A binder for this site has to cover greasy side chains without leaving the neighboring carboxylates and amides cut off from water and unpaired. The surface, made of helices and loops, belongs to a CdiI immunity protein domain-containing protein from Nocardioidaceae, and the binder is a nanobody. All structures and binding effects here are computed and would need testing by experiment.

Target sequence: MQTLEALGQLFGAYFHQDWDLDNSDEWEVLESFMRTEPRRARMLPDEIDSVLSTIDTEEQLKSLVIDQLGAYYLADVDGGTYRAWLQEIADRVRAATAG

Starting nanobody: EVQLVESGGGLVQAGGSLRLSCAASGSIASSFLLRWYRQAPGKQRELVASIDNRGITQYVDSVKGRFTISRDNAENTLYLQMNSLKPEDTAVYYCWDLSLRYGFVTYWGQGTQVTVSS

Here is the predicted structure of the unmutated complex.
């Protein structure tokens, strides 16, 4: 059974309603998560791979991220996509744990 | 554990209609995404239609305007209304459930045969 434990924590606790008061951008939020909860952050790439292999549309990805997992960051405001944003999160975590 | 059971398949002439049902043993109100897939002999299983927990639907181009996916959360049932059936719709049809209640878990039904004769 694949869980979304790491994504749930990142989006629900770190991308909270006031995330942008202490962070200059979404990547600073991710860095804080990796620093504070490194074991949980290492789960992100596998969880993201599972999500992206299962869910096909931007509307469904947005609903998962915003409605189900509770993030207050909107990946699609300036022409971005949730698919690209999630992939970038996975890529950054992999890069940070590869060295 | 969720069990999914399809019904409503059968033999139908081209131009006819069928309504498939997928009964779930557990509540589909917690399902994030429900789908119908189909697999014709010698082909890969393909997505036909999906409906999410908000009721937003998606369809593969080949069935748009002919098929309608719907869900009844009170009856724990997913439906596929298939109209204007064509011989190329002949396949085993499977329902599929992505549940977030028990983690990120997917469930498959056993399939129901749809055969469209010319």
């Amino acid at each position: 059974m694949q869980t979304l434990e790491a994504l749930g924590q990142l989006f629900g606790a770190y991308f909270h309603q006031d995330w942008d008061l202490d962070n200059s951008d979404e990547w600073e939020v991710l860095e804080s998560f990796m620093r504070t909860e490194p074991r949980r952050a290492r789960m992100l790439p596998d969880e993201i791979d599972s999500v992206l292999s299962t869910i096909d549309t931007e509307e469904q990805l947005k609903s998962l991220v915003i409605d189900q997992l509770g993030a207050y960051y909107l990946a699609d405001v300036d022409g971005g996509t949730y698919r690209a944003w999630l992939q970038e999160i996975a890529d950054r975590v992999r890069a940070a744990t590869a060295g | 554990e969720v069990q999914l059971v399809e019904s409503g398949g059968g033999l139908v002439q081209a131009g006819g209609s069928l309504r498939l049902s997928c009964a779930a043993s557990g509540s589909i109100a917690s399902s994030f995404l429900l789908r119908w897939y189909r697999q014709a002999p010698g082909k890969q299983r393909e997505l036909v239609a999906s409906i999410d927990n908000r009721g937003i639907t998606q369809y593969v181009d080949s069935v748009k305007g002919r098929f309608t996916i719907s869900r009844d959360n009170a009856e724990n049932t997913l439906y596929l209304q298939m109209n204007s059936l064509k011989p190329e719709d002949t396949a085993v049809y499977y329902c599929w459930d992505l549940s977030l209640r028990y983690g990120f878990v997917t469930y498959w039904g056993q399939g129901t045969q749809v055969t469209v004769s010319s």

Numbering runs sequentially along each chain, without an antibody scheme. Each mutant is built on and compared with the template, the best design so far.

## Mutant 1

L33A with F104Y is predicted to impair binding severely, and the complex cannot be modelled reliably. The nanobody's CDR1 Leu33 rests on target Gln60. Its CDR3 Phe104 lies among target Gln2, Leu4, Ser50, Val51, Thr54 and Ile55, with a main-chain hydrogen bond to Gln2. Alanine's short reach or a partly buried tyrosine hydroxyl could be responsible.

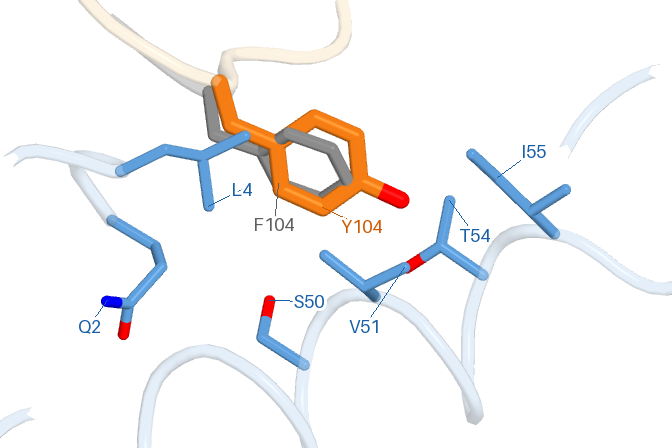
F104Y near target Leu4, Val51 and Ile55, with the old side chain gray, the new one orange and target residues blue. Only one of the repeated predictions is pictured each time, with dashes for its possible hydrogen bonds; the discussion ignores those that don't recur across predictions.

## Mutant 2

Combining I56K, L98A and L100H gives a much poorer predicted binder, with no dependable placement. In the template, these residues meet target Glu59, Ile55 and Gln68, respectively. Lysine might pair with the glutamate, but all three replacements reduce hydrophobic character, perhaps too much.

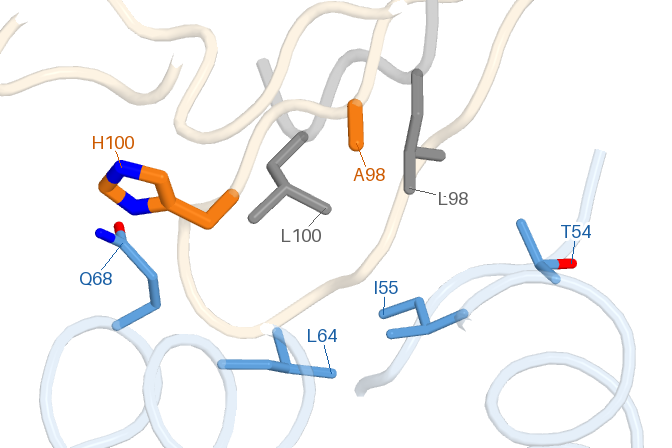
L100H and L98A with target Ile55, Leu64 and Gln68.

## Mutant 3

With F32Y, S50D and L98M, predicted binding is sharply reduced and the docking becomes uncertain. CDR1 Phe32 covers target Ile55, Ser63, Leu64 and Gln68, a partly greasy patch that may not accommodate a hydroxyl. Aspartate brings negative charge near target Gln60, on an already acidic face, while methionine is a floppier partner for target Ile55.

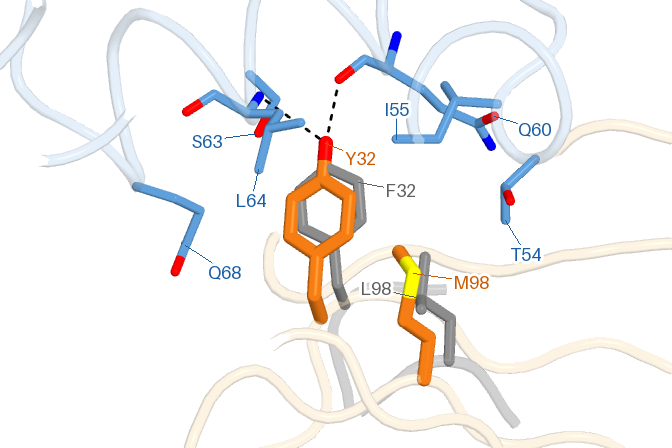
F32Y and L98M with target Ile55, Ser63, Leu64 and Gln68.

## Mutant 4

F32W plus G103L is expected to reduce affinity greatly. No trustworthy complex emerges. The indole may be too large for the patch around target Leu64, or losing Gly103, which only grazes target Gln2, may strain the CDR3 backbone beside Phe104.

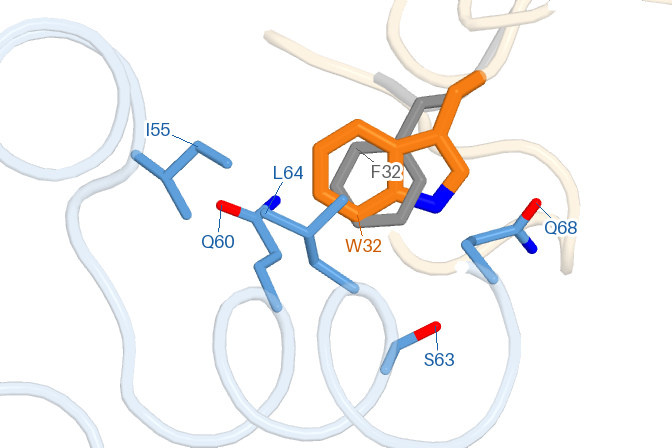
F32W with target Ile55, Ser63, Leu64 and Gln68.

## Mutant 5

The R54G, W96R and F104W mutant is far less likely to bind, by the model, and its orientation is unresolved. Nanobody Arg54 only brushes the target, whereas Trp96 leans on target Thr54. Exchanging that ring for a charge, or crowding the Phe104 site with an indole, could disturb the CDR3 contacts.

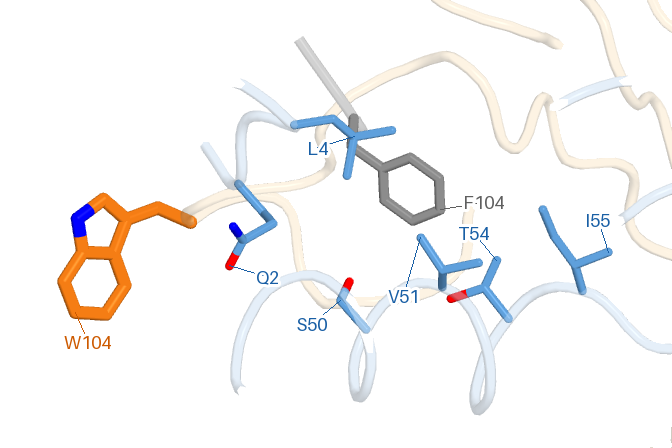
F104W, laid onto the template's pose, with target Leu4, Val51, Thr54 and Ile55.

## Mutant 6

Predicted binding drops steeply with F32L and V105W, leaving no credible arrangement. Leucine keeps position 32 greasy but lacks the flat ring that lies against target Ile55 and Leu64. Tryptophan also adds considerable bulk where nanobody Val105 meets target Met1.

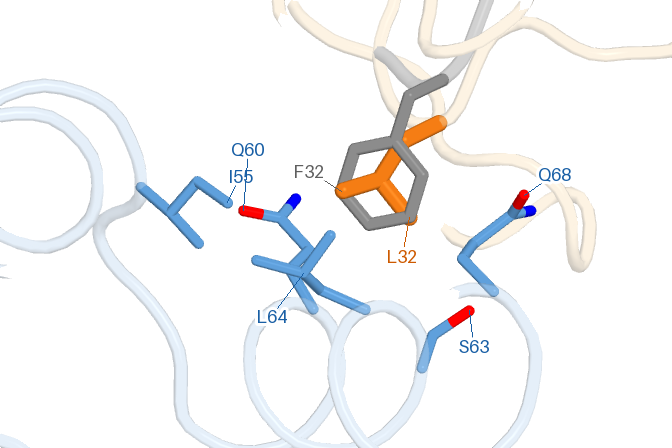
F32L with target Ile55, Ser63 and Leu64.

## Mutant 7

D52T with I56L is predicted to improve binding, and this mutant becomes the template. The immediate contacts of these CDR2 positions hardly change: Thr52 still skims target Gln60, and Leu56 sits against target Glu59 as isoleucine did. Nearby, nanobody Asn53 gains a hydrogen bond to target Gln68 and Arg54 settles against target Asp67, although Phe32 loses touch with Gln68. Removing a carboxylate near an acidic surface may help, as may leucine's different branching.

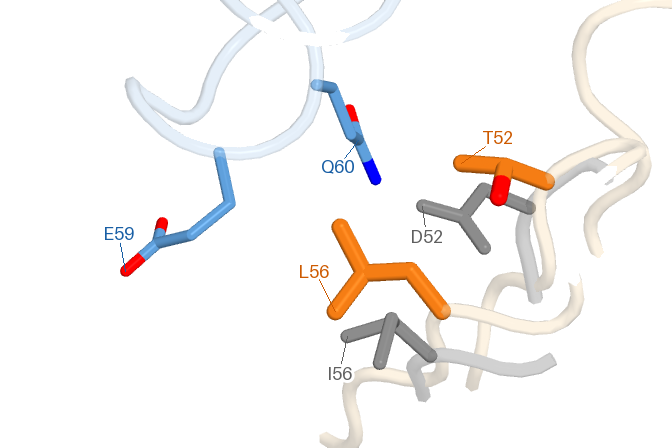
I56L and D52T with target Glu59 and Gln60.

## Mutant 8

Together, R35K, R54K and Q58H are expected to enhance affinity greatly, and all three pass into the template. Both lysines keep the arginines' interactions: CDR1 Lys35 forms a salt bridge with target Asp56 and a hydrogen bond to the target's Thr54 backbone, while CDR2 Lys54 pairs with target Asp67. His58 gives up glutamine's hydrogen bonds to target Thr57 and Glu59 and lies against target Asp56 and Thr57.

Elsewhere, nanobody Ser50 gains a hydrogen bond to target Asp56. Leu33 shifts from target Gln60 to Thr54 and Ile55, and Leu98 leaves Ile55. The gain may reflect a snugger fit around this target loop, but no single replacement can be credited.

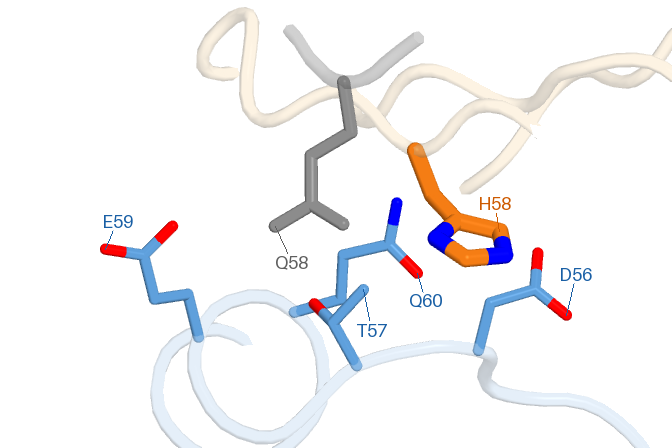
Q58H with target Asp56, Thr57, Glu59 and Gln60.

## Mutant 9

F32Y and F104N make a far poorer predicted binder that cannot be placed with confidence. In this template, Phe32 again reaches target Gln68, and Phe104 touches target Thr3 but no longer Ile55. Asparagine probably leaves target Leu4 and Val51 poorly covered, while tyrosine adds polarity near target Leu64.

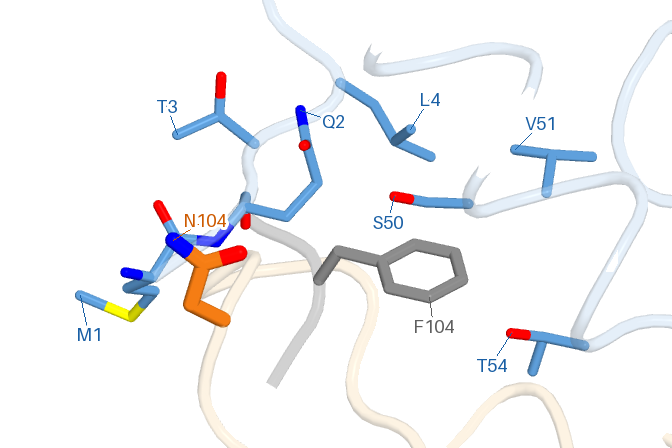
F104N, laid onto the template's pose, with target Leu4, Val51 and Thr54.

## Mutant 10

Pairing F32S with F104Y is predicted to impair binding heavily. The docking is again unreliable. Serine is too small to span target Ile55 and Leu64, and tyrosine's hydroxyl may fit badly near target Leu4 and Val51.

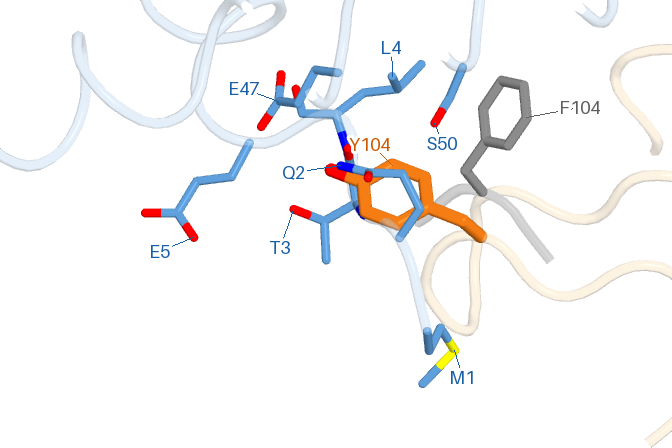
F104Y, laid onto the template's pose, with target Gln2, Leu4, Glu47 and Ser50.

## Mutant 11

For W96Y with G103N, predicted binding is greatly reduced, though a complex can still be modelled. Tyr96 only grazes target Thr54, where tryptophan made firm contact. Asn103 skims target Met1, Gln2 and Thr3, gaining little over glycine. The smaller ring or a stiffer CDR3 may be costly, although these modest changes do not fully explain the drop.

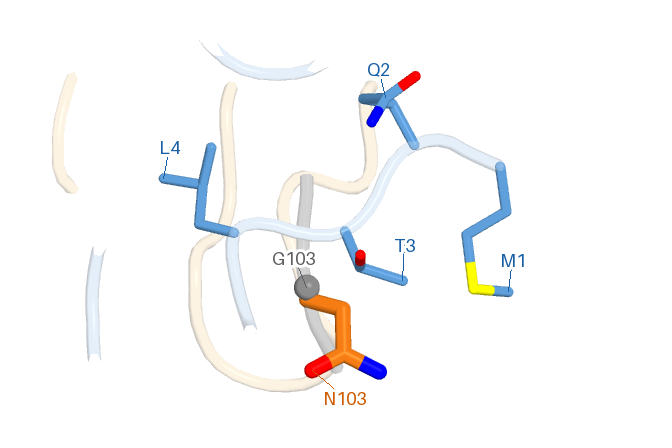
G103N with target Met1, Gln2 and Thr3.

## Mutant 12

I51Y and L100V are expected to reduce affinity substantially. CDR3 Val100 trades leucine's contact with target Gln68 for target Leu4 and Leu64, seemingly suitable partners, and CDR2 Tyr51 stays as marginal to target Gln60 as isoleucine was. The contacts do not explain the result; tyrosine might disturb the nanobody's own packing.

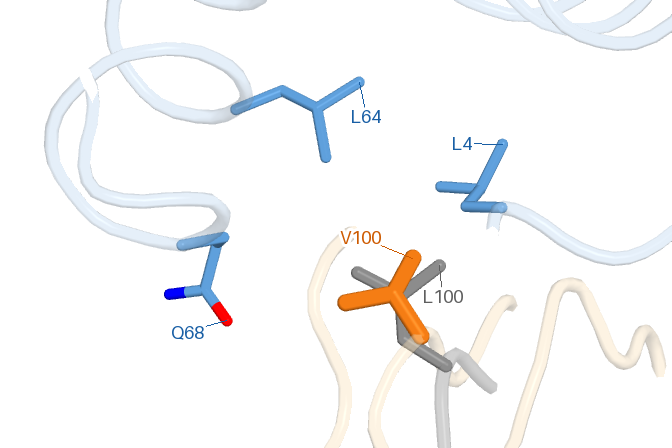
L100V with target Leu4, Leu64 and Gln68.

## Mutant 13

By the model, K35F with H58Y is much less likely to bind, and no convincing complex appears. Phenylalanine can supply neither Lys35's salt bridge to target Asp56 nor its hydrogen bond to the target's Thr54 backbone. Tyrosine may also overfill the space histidine occupies beside target Asp56 and Thr57.

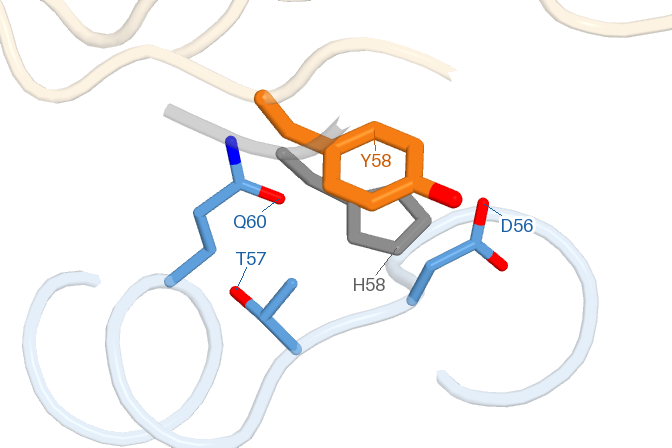
H58Y with target Asp56, Thr57 and Gln60.

## Mutant 14

The CDR2 replacements S50Y, T57I and H58R yield a much poorer predicted binder of uncertain orientation. Nanobody Ser50 hydrogen-bonds to target Asp56 and Gln60, and tyrosine probably cannot fit there. The nanobody's Thr57 is peripheral, and any attraction between Arg58 and target Asp56 appears insufficient to rescue the combination.

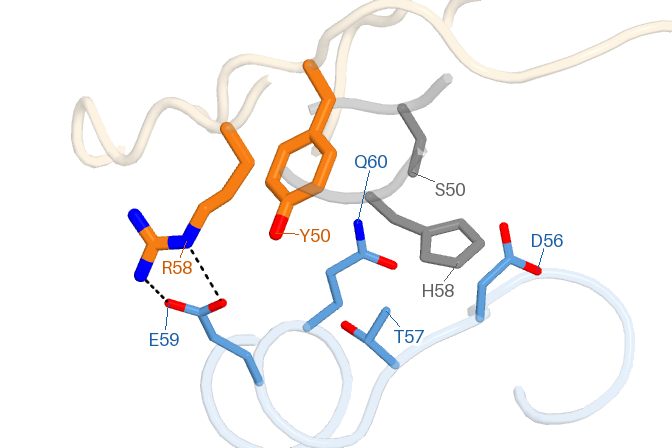
S50Y and H58R with target Asp56, Thr57, Glu59 and Gln60.

## Mutant 15

S50I with Y102R is predicted to impair binding badly, and the placement is doubtful. Isoleucine lacks the hydroxyl that serine offers to target Asp56 and Gln60. CDR3 Tyr102 only brushes target Met1, so losing serine is the more obvious explanation, though arginine could alter the loop.

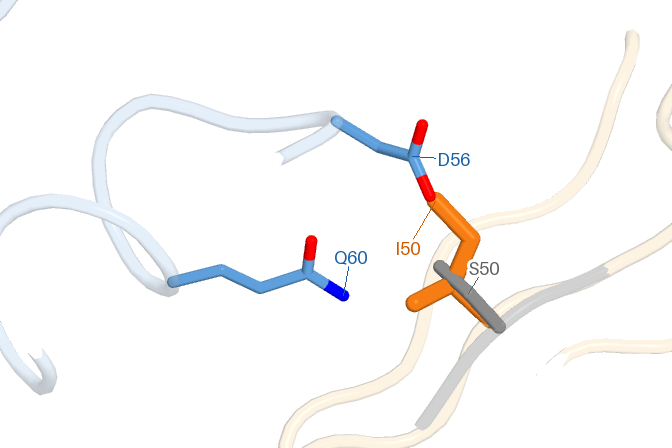
S50I, laid onto the template's pose, with target Asp56 and Gln60.

## Mutant 16

Predicted binding falls far with F32M, L56V and F104L, and no reliable complex remains. All three stay hydrophobic, suggesting that shape matters too. Both phenyl rings disappear, and valine shortens nanobody Leu56, which in this template lies against target Glu59 and Gln60 and hydrogen-bonds to Gln60 through its backbone.

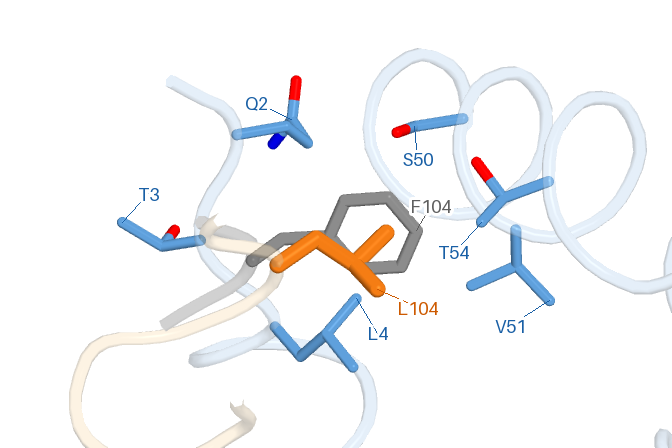
F104L with target Gln2, Leu4, Val51 and Thr54.

## What the target asks of a binder

The best design is mutant 8, a far better predicted binder than the start, with a confidently modelled interface. It carries R35K, D52T, R54K, I56L and Q58H.

Final nanobody: EVQLVESGGGLVQAGGSLRLSCAASGSIASSFLLKWYRQAPGKQRELVASITNKGLTHYVDSVKGRFTISRDNAENTLYLQMNSLKPEDTAVYYCWDLSLRYGFVTYWGQGTQVTVSS

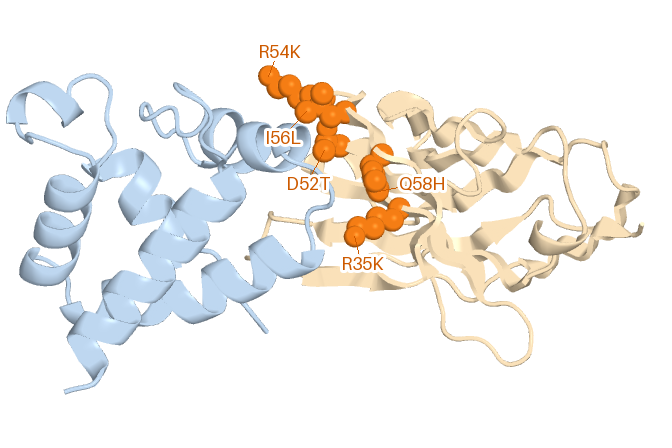
The whole final complex, with the target pale blue, the binder pale orange and side chains that differ from the start as orange spheres.

The predictions favor phenylalanine at nanobody position 32, over target Ile55 and Leu64, and at 104, against target Leu4 and Val51. Leu33 and Trp96 add cover around target Thr54, while Leu100 and Val105 meet target Gln68 and Met1.

On the polar side, they favor lysines at 35 and 54, facing target Asp56 and Asp67, and a small hydrogen-bonding serine at 50. Neutral Thr52, Leu56 and His58 suit the target's stretch from Asp56 to Gln60.

The changes to avoid appear to be altering either phenyl ring, putting bulk or negative charge at nanobody position 50, removing the positive charge at 35, and replacing Trp96 or Gly103. Every mutant carries several replacements, so these individual preferences remain inferences.